The surface this minibinder covers on its target, a bacterial DUF4738 domain-containing protein, has two parts. One is an extended loop with a run of mostly hydrophobic residues. The other is a set of strands and an adjoining loop, where charged groups lie among valines and tyrosines.

Here is the target: MKISTCLCLLGFLACLSCKSDAKSGEAERTDLHVVAKPDMQDKSSERMPISDVTTRFRFRGKPCEAQVFRTPDETLPRVKDEEGNEYVDNRITLRITSEGKTLVDRSFTKDNFASVVEPRFLQHSIFEGLVYDTVTSQGVVFAASVSYPQSDLYVPIRLTLTSGGHIAMETEDLLDTYTDGGE

And here is the starting binder: MLRRIRFPDGRTFYFDDDNRVYDEDGNEYYTVDEDVPARPLEISEDDDGNEYTVFTFRRDGERYYLLRRRPRR

Predicted structure:
């Protein structure tokens, strides 16, 4: 089976620099490509930290807020790596409001992606991220990821929330760091 | 001027106007000067209200973070 690991549509990455004409010199700090020095103490973390982030955007002319709350959930099946280490999987809650009205209030686990992620990959992965990406004519787009713990193996999942309240899911091809057999 | 950003693992880093990176003890960190395949974890905010998408990747078994500033809204 041919597996592409391309993150072609991480919109923030692909679009951010291409059209920036720096106005005057005060705008030269719009992109920050920073990598923290290796942390020798990040060797085996059983649980991810709790994350509670609210992002503001406009959708169809109205101000909106998306709250993404990621927490380890002890009620979920533990994930084991090849060395027998166990990891607590996460639950991520997404709440979108506009002008005081709740538009979306959903709780996700990795099993919500079973239709787009192979069962064996899903079994060995944790639900690691759900991040607001952008707004399109079709809806509000989030980037989700299920990942092998302590690894760069993951499945990128694009979620689009349409104005009708539907959630569309699709996977994206991943770019490999090495384009072996590249497409 | 230093911008303070809390990373997803709870560590705090400081960025100067030349995008040099320092930890809480003042140790300077370096950046990778190439695009790397990374996955988004969350959005973070500095003390001035600028938003960043925080990406993660691993190199030689160690976790790194990559921050990209989001357009202002």
């Amino acid at each position: 089976m041919k597996i592409s690991t391309c993150l072609c549509l991480l919109g923030f990455l692909a679009c951010l620099s291409c059209k920036s004409d720096a106005k005057s010199g005060e705008a030269e700090r719009t992109d920050l490509h920073v990598v923290a020095k290796p942390d020798m103490q990040d060797k085996s973390s059983e649980r991810m930290p709790i994350s509670d982030v609210t992002t503001r955007f406009r959708f169809r002319g109205k101000p909106c807020e998306a709250q993404v709350f990621r927490t380890p959930d002890e009620t979920l099946p533990r994930v084991k790596d090849e060395e027998g280490n166990e990891y607590v999987d996460n639950r991520i809650t997404l709440r979108i409001t506009s002008e005081g009205k709740t538009l979306v209030d959903r709780s996700f686990t990795k099993d919500n992606f079973a239709s787009v992620v192979e069962p064996r990959f899903l079994q060995h992965s944790i639900f690691e991220g759900l991040v607001y990406d952008t707004v399109t004519s079709q809806g509000v787009v989030f980037a989700a990821s299920v990942s092998y713990p302590q690894s760069d193996l993951y499945v990128p999942i694009r979620l689009t929330l349409t104005s009708g309240g539907h959630i569309a899911m699709e996977t994206e091809d991943l770019l490999d760091t090495y384009t072996d057999g590249g497409e | 001027m230093l911008r303070r950003i809390r990373f997803p693992d709870g560590r705090t880093f400081y960025f100067d106007d030349d995008n040099r990176v320092y930890d809480e003890d003042g140790n300077e960190y370096y950046t990778v000067d190439e695009d790397v395949p990374a996955r988004p974890l969350e959005i973070s905010e500095d003390d001035d209200g600028n938003e960043y998408t925080v990406f993660t990747f691993r190199r030689d078994g160690e976790r790194y973070y990559l921050l990209r500033r989001r357009p202002r809204r």

Every structure and every effect on binding that follows is computed, not measured.

## Mutant 1: position 30

We begin with Y30F, which is predicted to be neutral. With or without its hydroxyl, this binder loop residue only grazes target Val35. The starting design remains the running best.

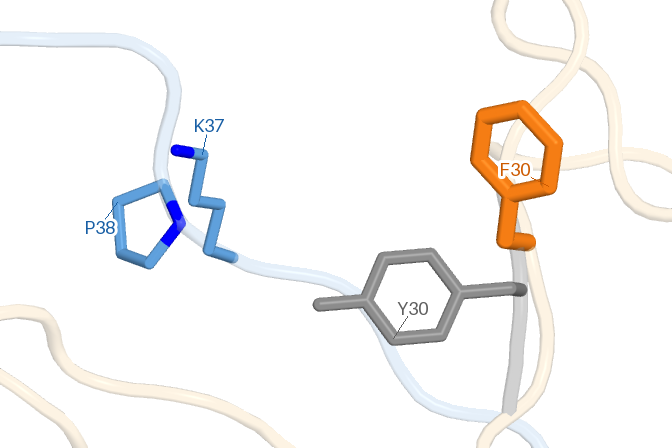
Y30F near target Lys37 and Pro38, with the old side chain gray, the new one orange and target residues blue. In every panel, a dashed line is a polar contact in that particular model; the text counts only contacts that most of the models share.

## Mutant 2: two acidic residues

With D35E/E42R, the modelled interaction gets much weaker, and no reliable pose emerges. Binder Asp35 has no steady contact to lose, but Glu42, on strand 4, hydrogen-bonds to target Ser51 and pairs with target Arg70. An arginine there plausibly turns attraction into repulsion, although the two mutations aren't separated.

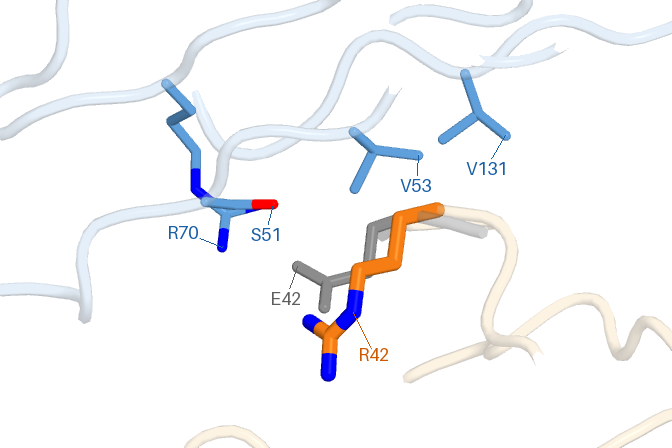
E42R, laid onto the earlier pose, near target Ser51, Val53, Arg70 and Val131.

## Mutant 3: a loop proline

D33P scores about level with the running best and is set aside. The binder shifts, but neither aspartate nor proline holds a contact with the target.

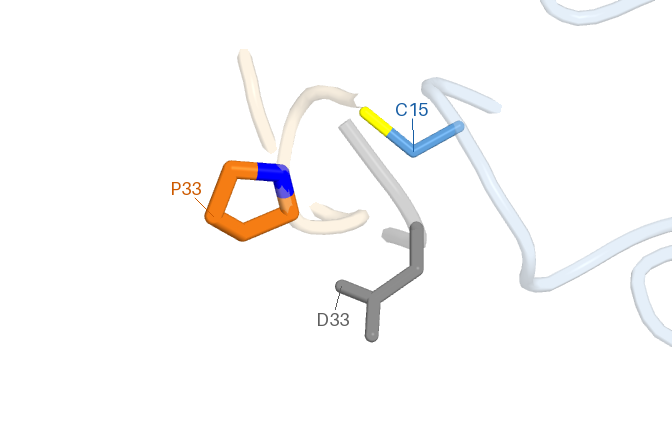
D33P near target Cys15, with the old binder laid onto the new pose.

## Mutant 4: positions 30 and 33

Now Y30E/D33P, which is expected to enhance affinity. Where tyrosine only brushed target Val35, binder Glu30 rests against it, and their backbones form a hydrogen bond. Pro33 still has no steady partner. Since D33P alone is neutral, we can infer that Glu30 matters, perhaps with the proline helping to shape the loop. This becomes the running best.

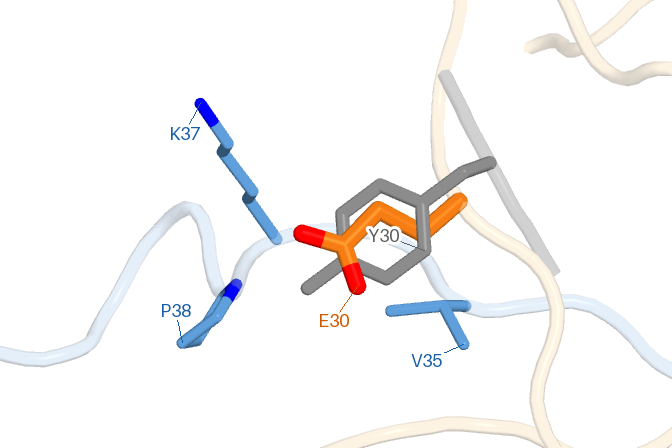
Y30E beside target Val35, Lys37 and Pro38.

## Mutant 5: three strands

I43T/F55M/Y65L/L66Y is predicted to be strongly deleterious. Binder Ile43 covers target Thr55, Val131 and Tyr132, whereas threonine offers just a hydrogen bond to Thr55. Elsewhere in the binder, Met55 stays off the interface, Tyr66 keeps the contact with target His33, and Leu65 gains a backbone hydrogen bond to target Ala36. Lost hydrophobic cover is a reasonable suspect, but any of the four could contribute.

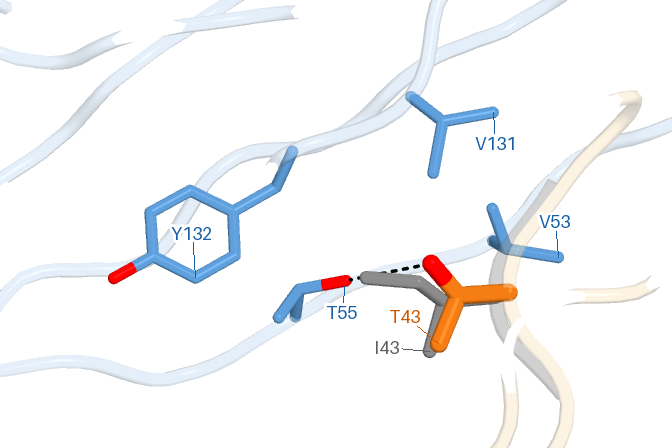
I43T among target Val53, Thr55, Val131 and Tyr132.

## Mutant 6: position 31

T31Y is inferior by the score. Both threonine and tyrosine lie against target His33 from this binder loop. The pose moves, but the contacts don't explain the loss.

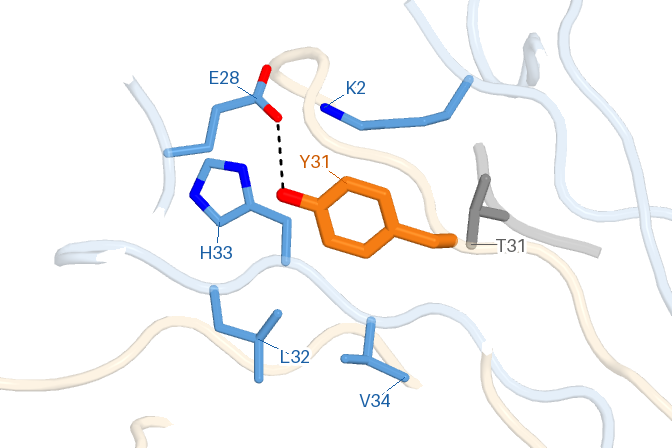
T31Y near target Leu32, His33 and Val34, with the old binder laid onto the new pose.

## Mutant 7: strands 5 and 6

F57N/L67D is expected to reduce affinity sharply, and the binder can no longer be placed with confidence. In the running best, Phe57 only skims target Asp152, while Leu67 nestles against target Leu32 and pairs with its backbone. A charge would suit that greasy spot poorly, though either mutation might also disturb the binder's fold.

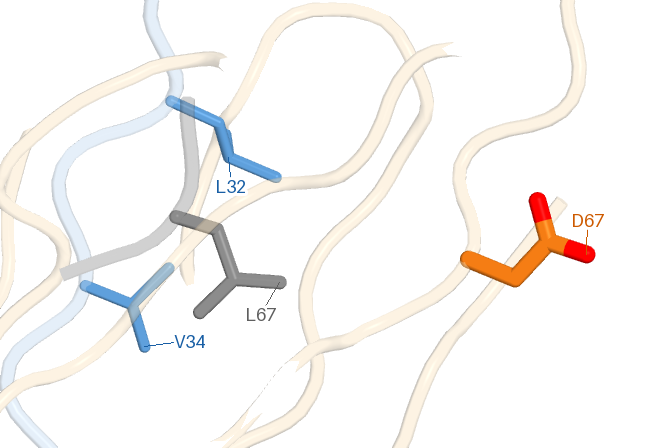
L67D, laid onto the earlier pose, beside target Leu32 and Val34.

## Mutant 8: two tyrosines

E30Y/E42Y makes the modelled interaction weaker. Binder position 30 loses its backbone bond to target Val35. Binder Tyr42 still touches target Ser51, but gives up the hydrogen bond and the salt bridge to target Arg70. Either loss could matter, and new contacts elsewhere apparently don't compensate.

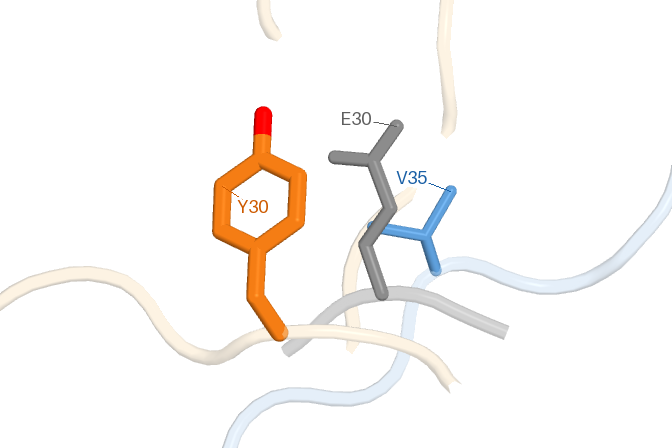
E30Y beside target Val35.

## Mutant 9: the loop and strand 5

Next, Y29L/T31I/P37N/R58F is predicted to be beneficial. Binder Asn37 hydrogen-bonds to target Tyr154, where proline had no steady contact. Binder Phe58 loses arginine's hydrogen bond to target Gln150, but still lies against Gln150 and Ser151 and keeps a backbone bond to Asp152. Binder positions 29 and 31 let go of the target's extended loop. We can't single out a cause, and all four enter the running best.

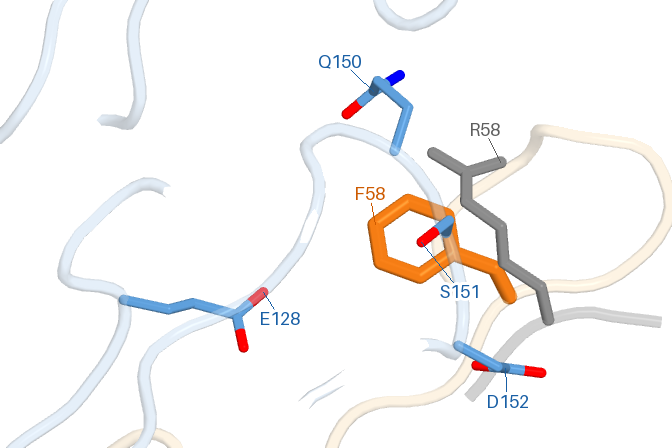
R58F near target Glu128, Gln150, Ser151 and Asp152.

## Mutant 10: position 14

Y14F leaves predicted affinity essentially unchanged. Neither ring engages the target from this strand 2 position, and the tyrosine stays.

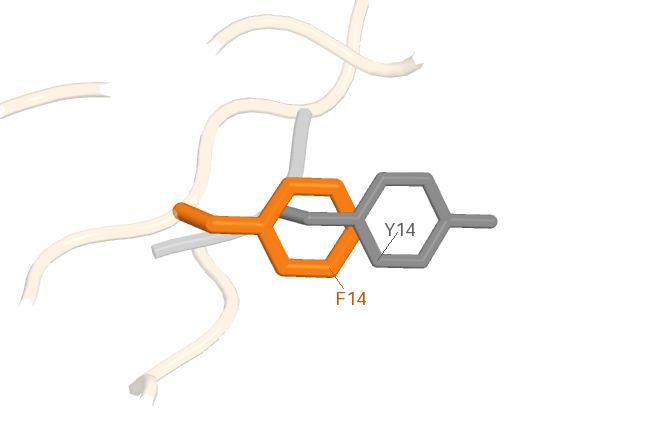
Y14F, with no target residue close enough to draw.

## Mutant 11: positions 32 and 58

For V32P/F58R, the modelled interaction gets weaker. Binder Pro32 touches target Val35, as valine did, and the restored Arg58 adds a salt bridge to target Glu46. But the pose shifts, and binder Asn37 trades target Tyr154 for Asp152. Whichever mutation is responsible, notice that an extra salt bridge guarantees nothing.

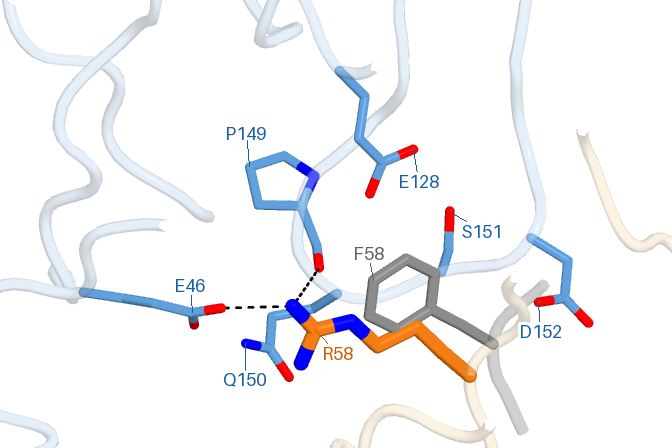
F58R near target Glu46, Pro149, Gln150, Ser151 and Asp152.

## Mutant 12: the first hairpin

F7S/D9N/F15Y/D17T is expected to reduce affinity. Binder positions 7 and 17 have no steady contacts before or after, and position 9 has only glancing ones. The clearest change is that Tyr15 loses phenylalanine's contacts with target Leu32 and Val34, though with four mutations that needn't be the cause.

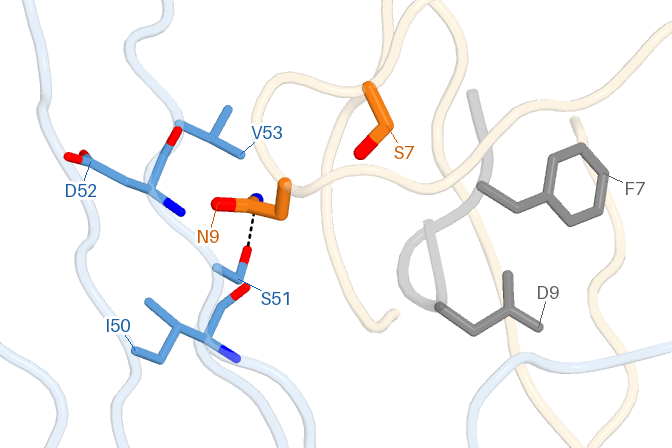
D9N and F7S near target Ile50, Ser51, Asp52 and Val53, with the old binder laid onto the new pose.

## Mutant 13: position 15

F15I is superior by the score and becomes the running best. Isoleucine also leaves target Leu32 and Val34, so that loss alone is unlikely to explain the previous mutant. As the pose shifts, binder Leu29 reaches target Val34, and binder Arg39 hydrogen-bonds to target Ser147. The benefit seems indirect: a smaller side chain may let the binder settle differently.

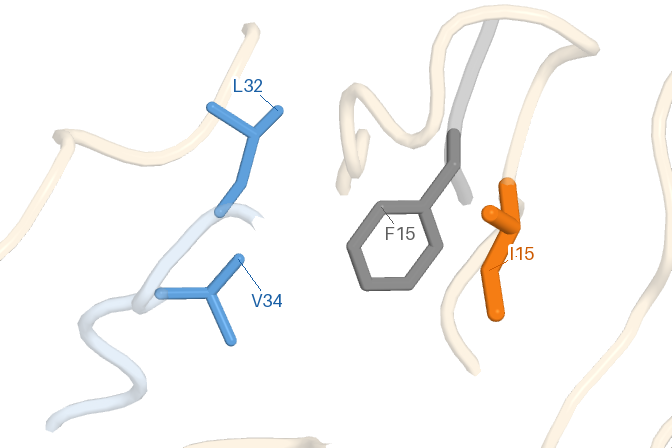
F15I near target Leu32 and Val34.

## Mutant 14: position 37

N37W is predicted to be neutral. The binder exchanges its hydrogen bond to target Tyr154 for contacts with target Cys8 and Leu9. Gains and losses may cancel, and Asn37 stays.

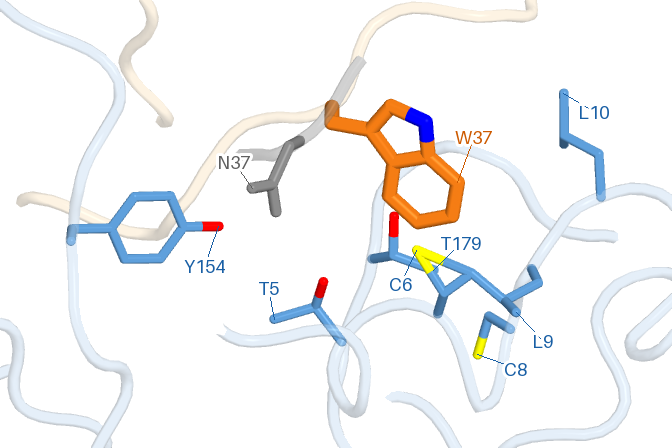
N37W near target Cys8, Leu9 and Tyr154.

## Mutant 15: two arginines

R11K/R68N comes out inferior by the score. Binder Arg11, on strand 2, hydrogen-bonds to the backbone of target Lys37 and lies along Pro38 and Asp39, while lysine keeps only Pro38. Binder position 68 hardly meets the target either way. That suggests arginine's longer reach matters at position 11, without proving it.

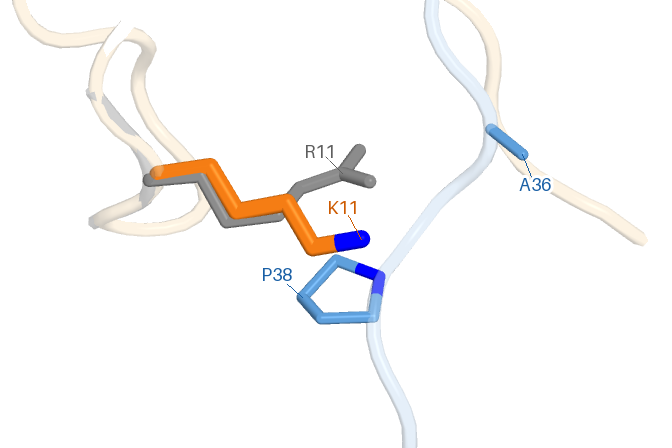
R11K near target Ala36 and Pro38, with the old binder laid onto the new pose.

## What this target wants

The overall best is mutant 13, carrying F15I/Y29L/Y30E/T31I/D33P/P37N/R58F. Its modelled interaction is far stronger than the starting design's, and its interface is predicted with confidence.

Here is its sequence: MLRRIRFPDGRTFYIDDDNRVYDEDGNELEIVPEDVNARPLEISEDDDGNEYTVFTFFRDGERYYLLRRRPRR

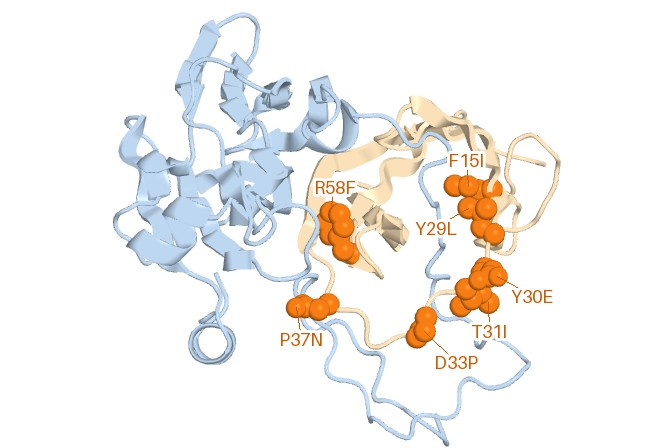
The final complex, with the target pale blue, the binder pale orange and side chains that differ from the start as orange spheres.

Along the target's extended loop, the predictions favor backbone pairing flanked by hydrophobic side chains. Binder Glu30 and Val32 bond to the backbones of target Val35 and His33, and binder Leu29 covers target Val34 and Ala36. Nearby in the binder, isoleucine is preferred to phenylalanine at 15, and probably arginine to lysine at 11.

Across the target's strands, they favor complementary charges beside a hydrophobic anchor. Binder Arg39, never mutated here, pairs with target Glu128 and Asp152. Binder Glu42 pairs with target Arg70, and binder Ile43 covers target Val131 and Tyr132. At the edge, binder Asn37 meets target Tyr154 and binder Phe58 meets target Gln150, though neither is shown to be essential.

The predictions disfavor tyrosine at binder position 31. They also disfavor combinations that remove the acid at 42, put a polar residue at 43 or place a charge at 67, with the caution that each of those mutations comes with others.